User: A glutamine on one helix of a Bacillota carbohydrate deacetylase lies within reach of all three CDR loops of a designed nanobody. How is the interface arranged around it?

The target: MKVIMNADDFGFSKGANLGILEGFQNGIISSTSLMVNMPGFAHAISLMEKFPDRLHVGIHLVTTVEYAICKDLKTLTDETGHFYHDSKKVANCDPNEILREYQAQMDRFLSTGQRPDHIDFHYCHTPVQVWAGIQLAKKYNLPMRAGNKDIETLCEKEGVRYAPNHISDFYNQDERHTDVETMLGLLKTNLEEGRSCIEFAVHPAYVDLPLLTLSSYNVQRATELAVLLDPAIMEYIRANDIQLVSFNEIE

The starting nanobody: QVQLVESGGGLVQPGGSLRLSCAASGRGAGSFSKFIMAWFRQAPGQGLEAVATINGNGLITYYADSVKGRFTISRDNSKNTLYLQMNSLRAEDTAVYYCAAGDVYVGGLEYWGQGTLVTVSS

This is the structural model for those sequences.
């Protein structure tokens, strides 16, 4: 079974960046995705420049936190250019504004001299966001995260490569254990179901002040990092011939 | 502080196999399991090419497209040794192969071996 272990929110803060690198160097993180509008962006770029062939970095498209790259949006942002933290607002936005903002975020990623290896979305994936993401995936010939079966079907129809069998269950504030047993259970269940490829969204970090102030999901990331470093998960992966892969290795 | 020594190079026919080793020794080699390690190669008149990389615990690997499916990188942290299994060798794989190591917190690949020559010819 191929597993994409994607650490979301690269570029959020220095603490997020360093936690993601720890999980890559000494854990099971095989992929990450970069936010271009967050306080840790410059630090994330400095890390990517040091390790250009070793970090598998996609673009983590943002419509719900901090400021847009475009300064003249009417529906995505308030008058100061700040995104609304509201998926209902995003769902009712002008699709052309979303596409224009996503293009601006892609342009900022590309200005680093690096190319993203996939596309995914921060927080929510409304139909207008998925449509805009598909336009970028076609333009740049990039695979996407498919957050559910309907999005998988849409990617197939549109001829866009995607990671199947998305697992967001490890992200949990109150309803699921963020622990080794939960991760092993998710791996075991999907292996027993005969899945050839699965994709996790995980959110490890060393918690710092930007995380504490800009995200409601903050101290929980320390627990995620501890789990992603646990030897029991590494032993399970080896014993079952599970392959930790990036979006470059999907079919 | 860390010394890397490659071995296992030589002459091989097209379609053959070869296994390279890289042994780490000296002061600081006790941190071997922390290092990201890599194989690079340099063909005559060419620049350095990254061939494969492996993370500290050995679970995360990267391969250049030119070697994917033919080469396998691995490590044995109990022996402080990195390996490259090269199968289905081609004439274009002829190069000097270098072992390299680094810590992400220090930045870059600090330690390099002297290289070992691989020649693929009939």
């Amino acid at each position: 079974m191929k597993v994409i272990m994607n650490a979301d929110d690269f570029g959020f803060s220095k603490g997020a960046n360093l936690g993601i690198l720890e999980g890559f160097q000494n854990g099971i993180i095989s992929s990450t995705s970069l936010m271009v509008n967050m306080p840790g962006f410059a630090h994330a770029i400095s890390l990517m420049e040091k390790f250009p062939d070793r970090l598998h970095v996609g673009i983590h498209l943002v419509t719900t936190v901090e400021y847009a790259i475009c300064k003249d949006l009417k529906t995505l942002t308030d008058e100061t250019g700040h995104f609304y933290h509201d998926s209902k607002k995003v769902a009712n936005c002008d699709p052309n504004e979303i596409l224009r903002e996503y293009q601006a975020q892609m342009d900022r990623f590309l200005s680093t001299g690096q190319r993203p290896d996939h596309i995914d979305f921060h927080y929510c994936h409304t139909p207008v966001q998925v449509w805009a993401g598909i336009q970028l995936a076609k333009k740049y010939n990039l695979p996407m995260r498919a957050g559910n079966k309907d999005i998988e079907t849409l990617c197939e129809k549109e001829g866009v490569r995607y990671a199947p069998n998305h697992i967001s269950d490890f992200y949990n504030q109150d309803e699921r254990h963020t622990d080794v047993e939960t991760m092993l259970g998710l791996l075991k269940t999907n292996l027993e179901e005969g899945r050839s490829c699965i994709e996790f969204a995980v959110h490890p970090a060393y918690v710092d002040l930007p995380l504490l102030t800009l995200s409601s999901y903050n101290v929980q990331r320390a627990t995620e990092l501890a789990v992603l470093l646990d030897p029991a998960i590494m032993e399970y992966i080896r014993a079952n011939d599970i392959q930790l892969v990036s979006f470059n290795e999907i079919e | 502080q860390v010394q890397l020594v490659e071995s296992g190079g030589g002459l091989v026919q097209p379609g053959g196999s070869l296994r390279l080793s890289c042994a780490a020794s000296g002061r600081g080699a006790g941190s071997f399991s922390k290092f990201i390690m890599a194989w690079f190669r340099q063909a005559p008149g060419q620049g350095l090419e990254a061939v494969a990389t492996i993370n500290g615990n050995g679970l995360i690997t990267y391969y250049a497209d030119s070697v994917k499916g033919r080469f396998t990188i691995s490590r044995d942290n109990s022996k402080n040794t990195l390996y490259l299994q090269m199968n289905s060798l081609r004439a274009e794989d002829t190069a000097v192969y270098y072992c390299a190591a680094g810590d992400v917190y220090v930045g870059g690949l600090e330690y390099w071996g002297q290289g070992t020559l691989v020649t693929v010819s009939s």

Reply: All structures and outcomes here are computed predictions, untested by experiment. Numbering runs sequentially along each chain, with no antibody scheme.

That glutamine, target Q25, hydrogen-bonds with binder K34 in CDR1, G56 in CDR2 and V104 in CDR3. Nearby, binder L59 and I60 cover a largely hydrophobic patch. Each candidate is built on and compared with the reference, the best design so far.

User: What does I36->S do in CDR1?

Reply: Binder I36 rests against target F24 and Q25. With serine, predicted binding is weaker. The pose is uncertain, but the small polar side chain probably gives up packing that nothing here replaces.

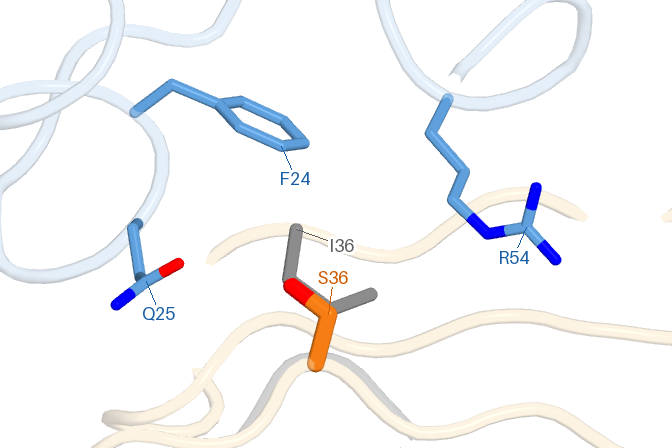
I36->S beside target F24, Q25 and R54, with the old side chain gray, the new one orange and target residues blue. Only one of the repeated predictions is pictured each time, with dashes for its possible hydrogen bonds; the text counts only contacts that most of the models share.

User: And G107->A in CDR3?

Reply: The glycine grazes target K50 and F51. Alanine comes out behind in the prediction. No reliable pose emerges, so the cause is unclear, though the loop may benefit from glycine's flexibility.

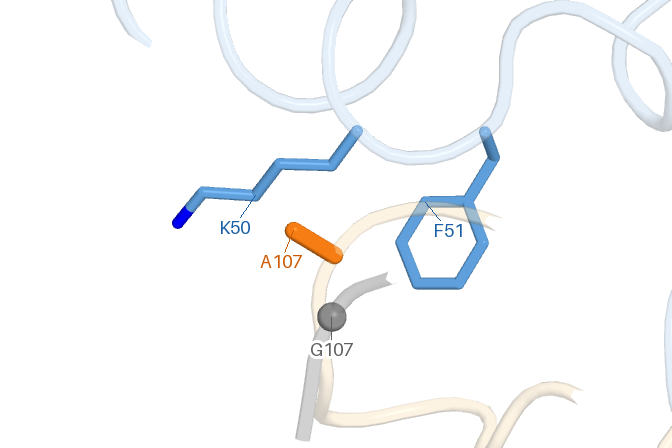
G107->A with target K50 and F51.

User: What about V104->L?

Reply: The valine lies against target Q25 and F51, and its backbone bonds to Q25. The modelled interaction gets weaker. Leucine's placement is unsettled, but it may be too long for this space.

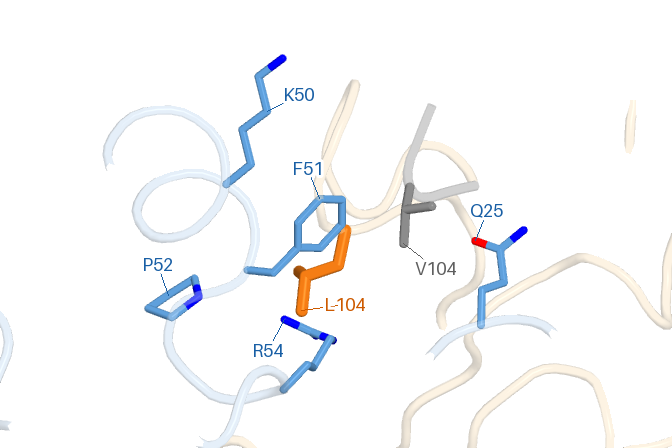
V104->L near target Q25, K50 and F51.

User: How do G56->R, N57->D and Y105->P fare together?

Reply: Binder G56 bonds backbone to backbone with target Q25. Binder N57 hydrogen-bonds with target N26, G27 and R238 and touches M234, while binder Y105 bonds to target E22. The predicted effect is negative, with no dependable pose. These hydrogen bonds may be disturbed, but no single mutation can be blamed.

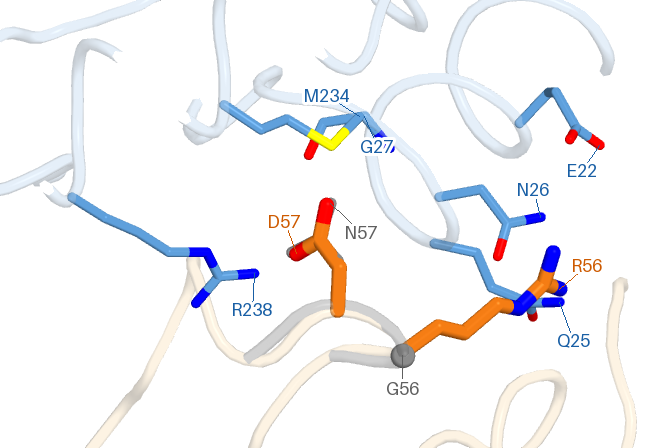
N57->D and G56->R amid target Q25, N26, G27, M234 and R238.

User: And I36->S with Y105->K and L109->Y?

Reply: The isoleucine meets target F24 and Q25, the tyrosine bonds to target E22, and the leucine brushes target R54. This candidate falls behind in the prediction. Lysine could in principle pair with the glutamate, but the structure is too uncertain to tell.

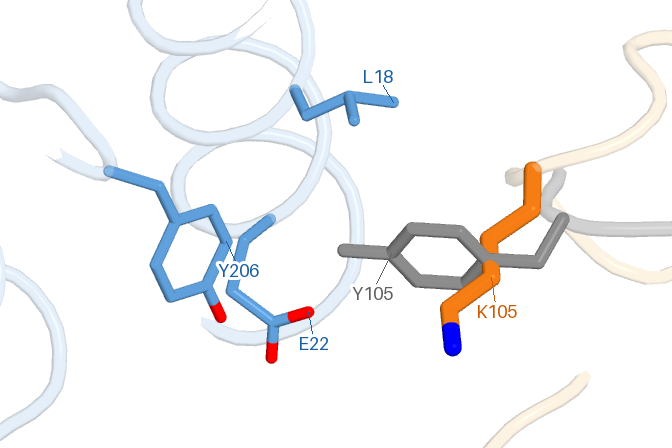
Y105->K with target L18, E22 and Y206.

User: What happens with Y62->H in CDR2?

Reply: The tyrosine leans on target H56. Predicted binding is stronger, and this candidate becomes the reference. Histidine keeps that contact and adds a hydrogen bond to the backbone of target D53, so its smaller polar ring seems to suit this loop. Elsewhere, binder Y105 gains packing against target E22.

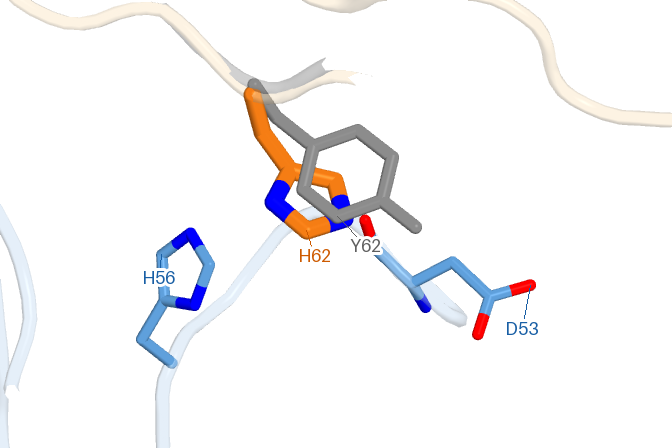
Y62->H with target D53 and H56.

User: What of N57->F, H62->Y and Y105->I?

Reply: Binder N57 engages target G27, M234 and R238, and binder H62 meets target D53 and H56. Binder Y105 now lies against target L18 and E22, bonding to E22 and Y206. The modelled interaction gets much weaker. The arrangement is unresolved, but each mutation replaces a hydrogen-bonding side chain, a plausible shared cost.

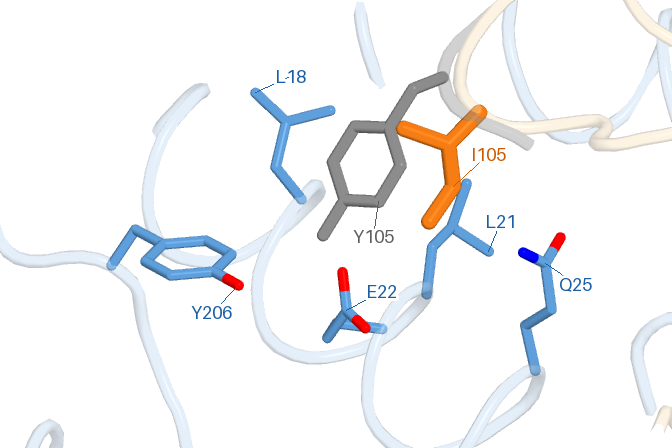
Y105->I near target L18, E22 and Y206.

User: Suppose the mutations are H62->D, V104->D and G107->H?

Reply: The histidine contacts target D53 and H56, the valine sits among target L21, Q25 and F51, and the glycine skims target K50 and F51. The predicted effect is strongly negative. No trustworthy pose results, though a charge beside leucine and phenylalanine could be part of the trouble.

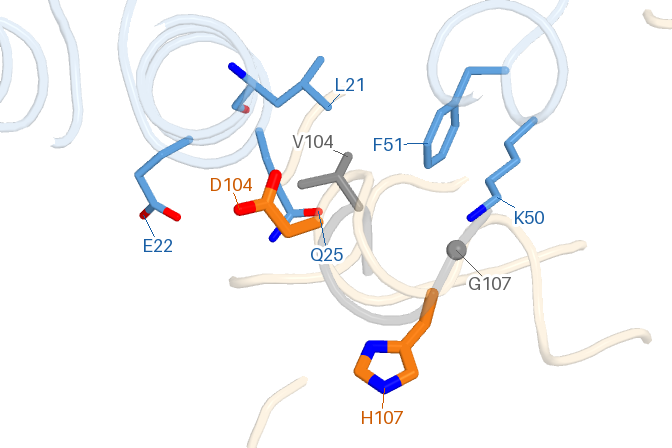
V104->D and G107->H with target L21, Q25, K50 and F51.

User: How does I36->S alone behave on this reference?

Reply: Here the isoleucine reaches target F51 as well as F24 and Q25. Serine comes out far behind in the prediction. Its position is doubtful, but uncompensated loss of contact with both aromatic rings is a reasonable explanation.

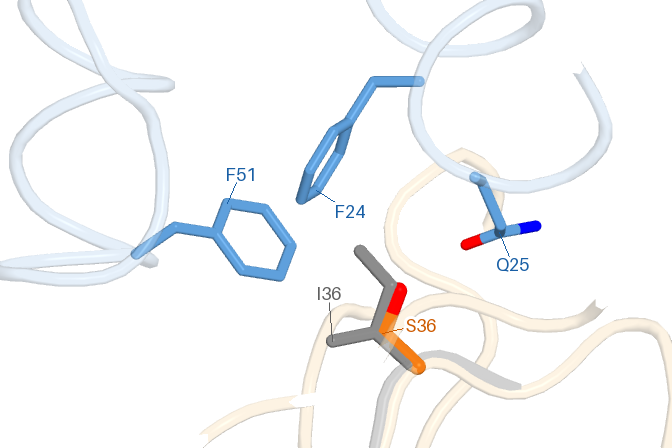
I36->S with target F24, Q25 and F51.

User: And G107->E?

Reply: The glycine has only glancing contact with target K50 and F51. Predicted binding is weaker. Glutamate settles against target K50, and binder H62 gains packing on target D53, so the contacts do not explain the loss. As with alanine, the loop may prefer glycine's freedom.

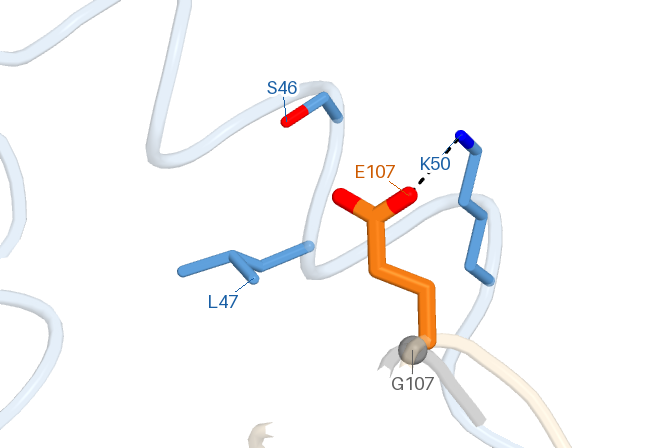
G107->E near target S46, L47 and K50.

User: What follows from I36->A, I60->K and H62->Y?

Reply: Binder I36 covers target F24, Q25 and F51, and binder H62 meets target D53 and H56. Binder I60 nestles among target F24, I28, I29, S30 and L244. The modelled interaction gets far weaker, leaving the pose undetermined. Burying lysine in that greasy patch could be costly, although the other mutations may matter as much.

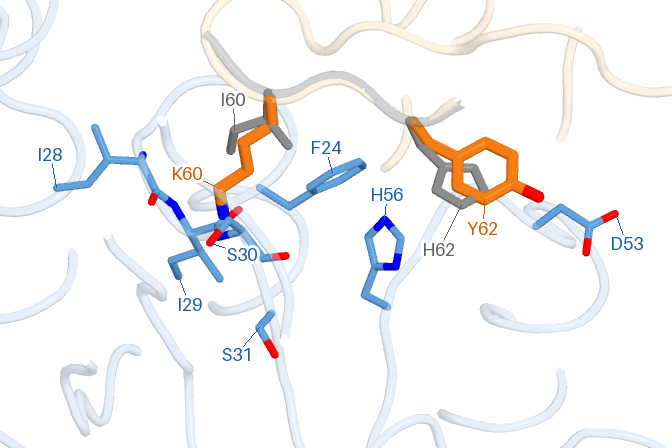
I60->K and H62->Y with target F24, I28, I29, D53 and H56.

User: How about T53->M, D103->S and Y105->Q?

Reply: Binder T53 touches target R54, binder D103 hydrogen-bonds to target Q25, and binder Y105 spans target L18, E22 and Y206. In the prediction, this candidate lands far behind. Its contacts cannot be read reliably, but lost hydrogen bonds and ring packing may both contribute.

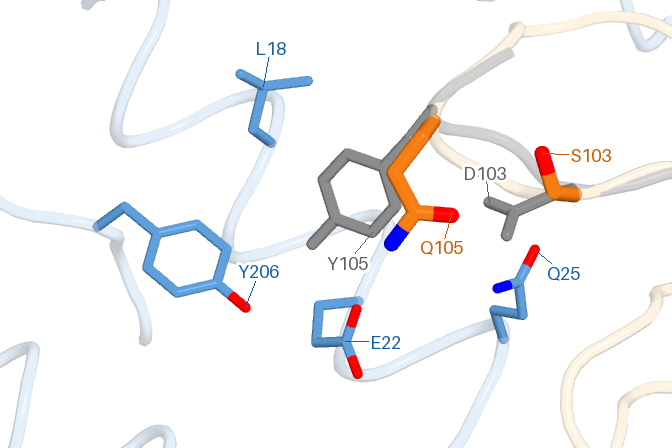
Y105->Q and D103->S with target L18, E22, Q25 and Y206.

User: What does G108->F do?

Reply: This CDR3 glycine just reaches target K50 and F51. Predicted binding is much weaker. The ring has no well-defined placement, and it may crowd the interface or distort the loop.

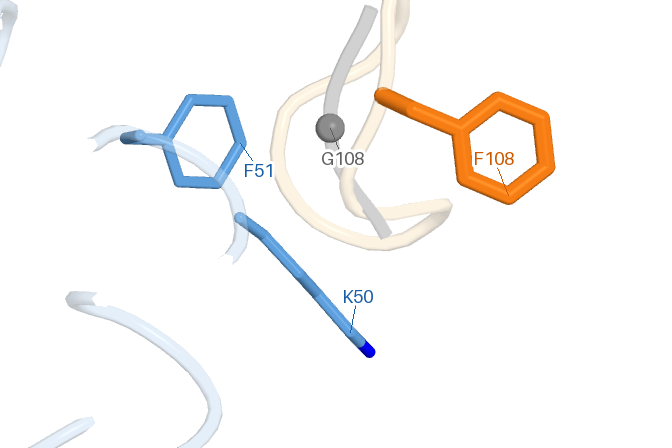
G108->F beside target K50 and F51.

User: And L109->Y by itself?

Reply: The leucine now rests on target R54. The predicted effect is positive, so Y109 joins H62 in the reference. Tyrosine only brushes that arginine, which leaves the gain unexplained by the contacts.

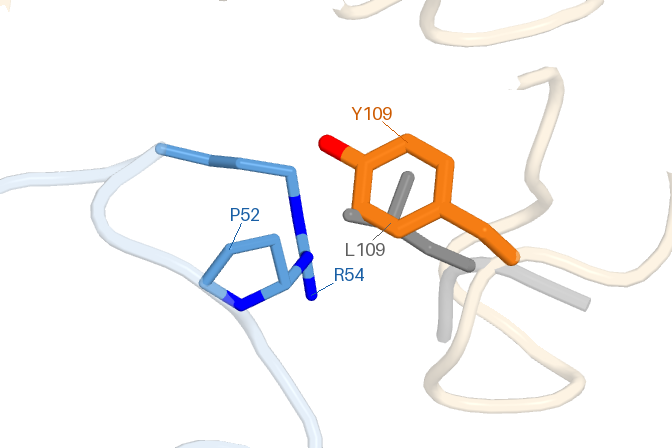
L109->Y with target P52 and R54.

User: With that tyrosine present, what does I36->S do?

Reply: The isoleucine here contacts target F24, Q25 and R54. The modelled interaction gets weaker. Serine touches and hydrogen-bonds to target R54, while binder T53 and G108 gain bonds to target D53 and R54, respectively. However, binder N55 and D103 lose their bonds to target G27 and Q25, and binder V104 leaves target L21. The losses apparently outweigh the gains.

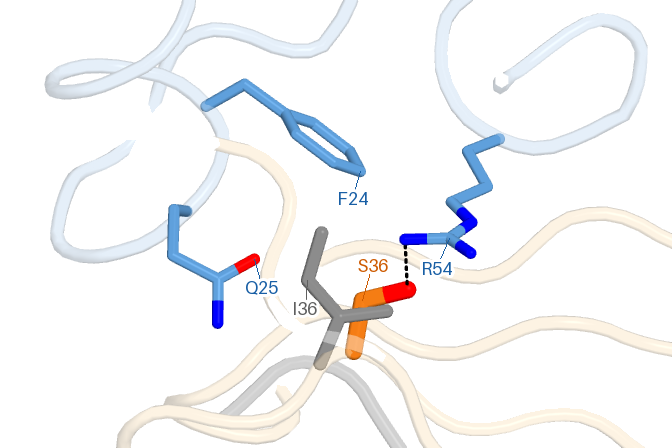
I36->S with target F24, Q25 and R54.

User: What about V106->E?

Reply: The valine scarcely meets target K50. Predicted binding is essentially unchanged, and the reference stays. Glutamate finds no lasting partner on the target, probably because it faces solvent.

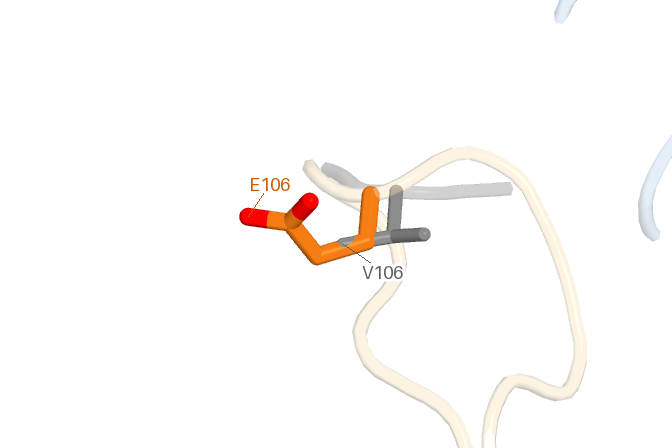
V106->E, with no target residue close enough to draw.

User: And I36->S, G56->M and V106->E together?

Reply: The isoleucine lies against target F24, Q25 and R54, the glycine bonds to the backbone of target Q25, and the valine grazes target K50. This candidate comes out ahead in the prediction, and all three mutations enter the reference.

Methionine keeps the backbone bond and adds packing against target Q25 and N26, while binder S36 and E106 make only light contact. Binder T53 moves from target R54 to D53, and the backbone of binder T61 bonds to target H56. Binder K34 and N55 lose bonds to target Q25 and G27, respectively. The added packing may offset the missing isoleucine, but G56->M never appears alone, so the credit belongs to the combination.

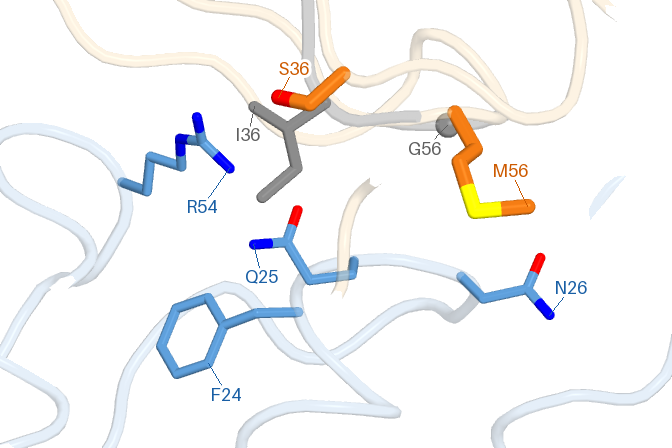
I36->S and G56->M with target F24, Q25, N26 and R54.

User: Which design ranks highest overall?

Reply: That one, carrying I36->S, G56->M, Y62->H, V106->E and L109->Y. Its predicted binding is far stronger than the starting nanobody's, with moderate confidence in the modelled interface.

Its sequence: QVQLVESGGGLVQPGGSLRLSCAASGRGAGSFSKFSMAWFRQAPGQGLEAVATINMNGLITHYADSVKGRFTISRDNSKNTLYLQMNSLRAEDTAVYYCAAGDVYEGGYEYWGQGTLVTVSS

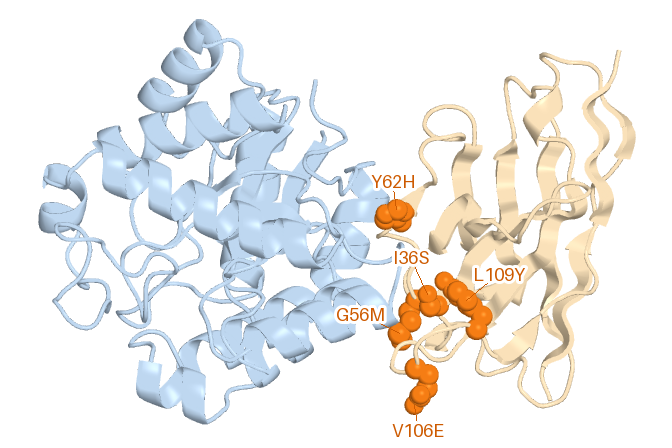
The whole complex, with the target pale blue, the binder pale orange and side chains that differ from the start as orange spheres.

User: What does this target want from a binder?

Reply: The predictions favor an interface carried mainly by CDR2. Hydrophobic binder L59 and I60 cover the patch around target I28, I29, M234 and L244. Binder N55, M56 and N57 hydrogen-bond along the target backbone from F24 to G27, with the methionine adding packing. At binder position 62, histidine is preferred to tyrosine beside target D53 and H56, although its hydrogen bond is absent from the top design.

In CDR3, they favor compact V104 against target Q25, Y105 bonding to target E22, glycines at 107 and 108, and Y109, which in the top design both rests on and bonds to target R54. Binder position 106 accepts valine or glutamate.

They disfavor leucine at binder position 104, the side chains tried at 107 and 108, and serine at 36 as a lone mutation. Charges at binder positions 60 and 104 and replacements for Y105 also look best avoided, though that evidence comes only from combined mutations.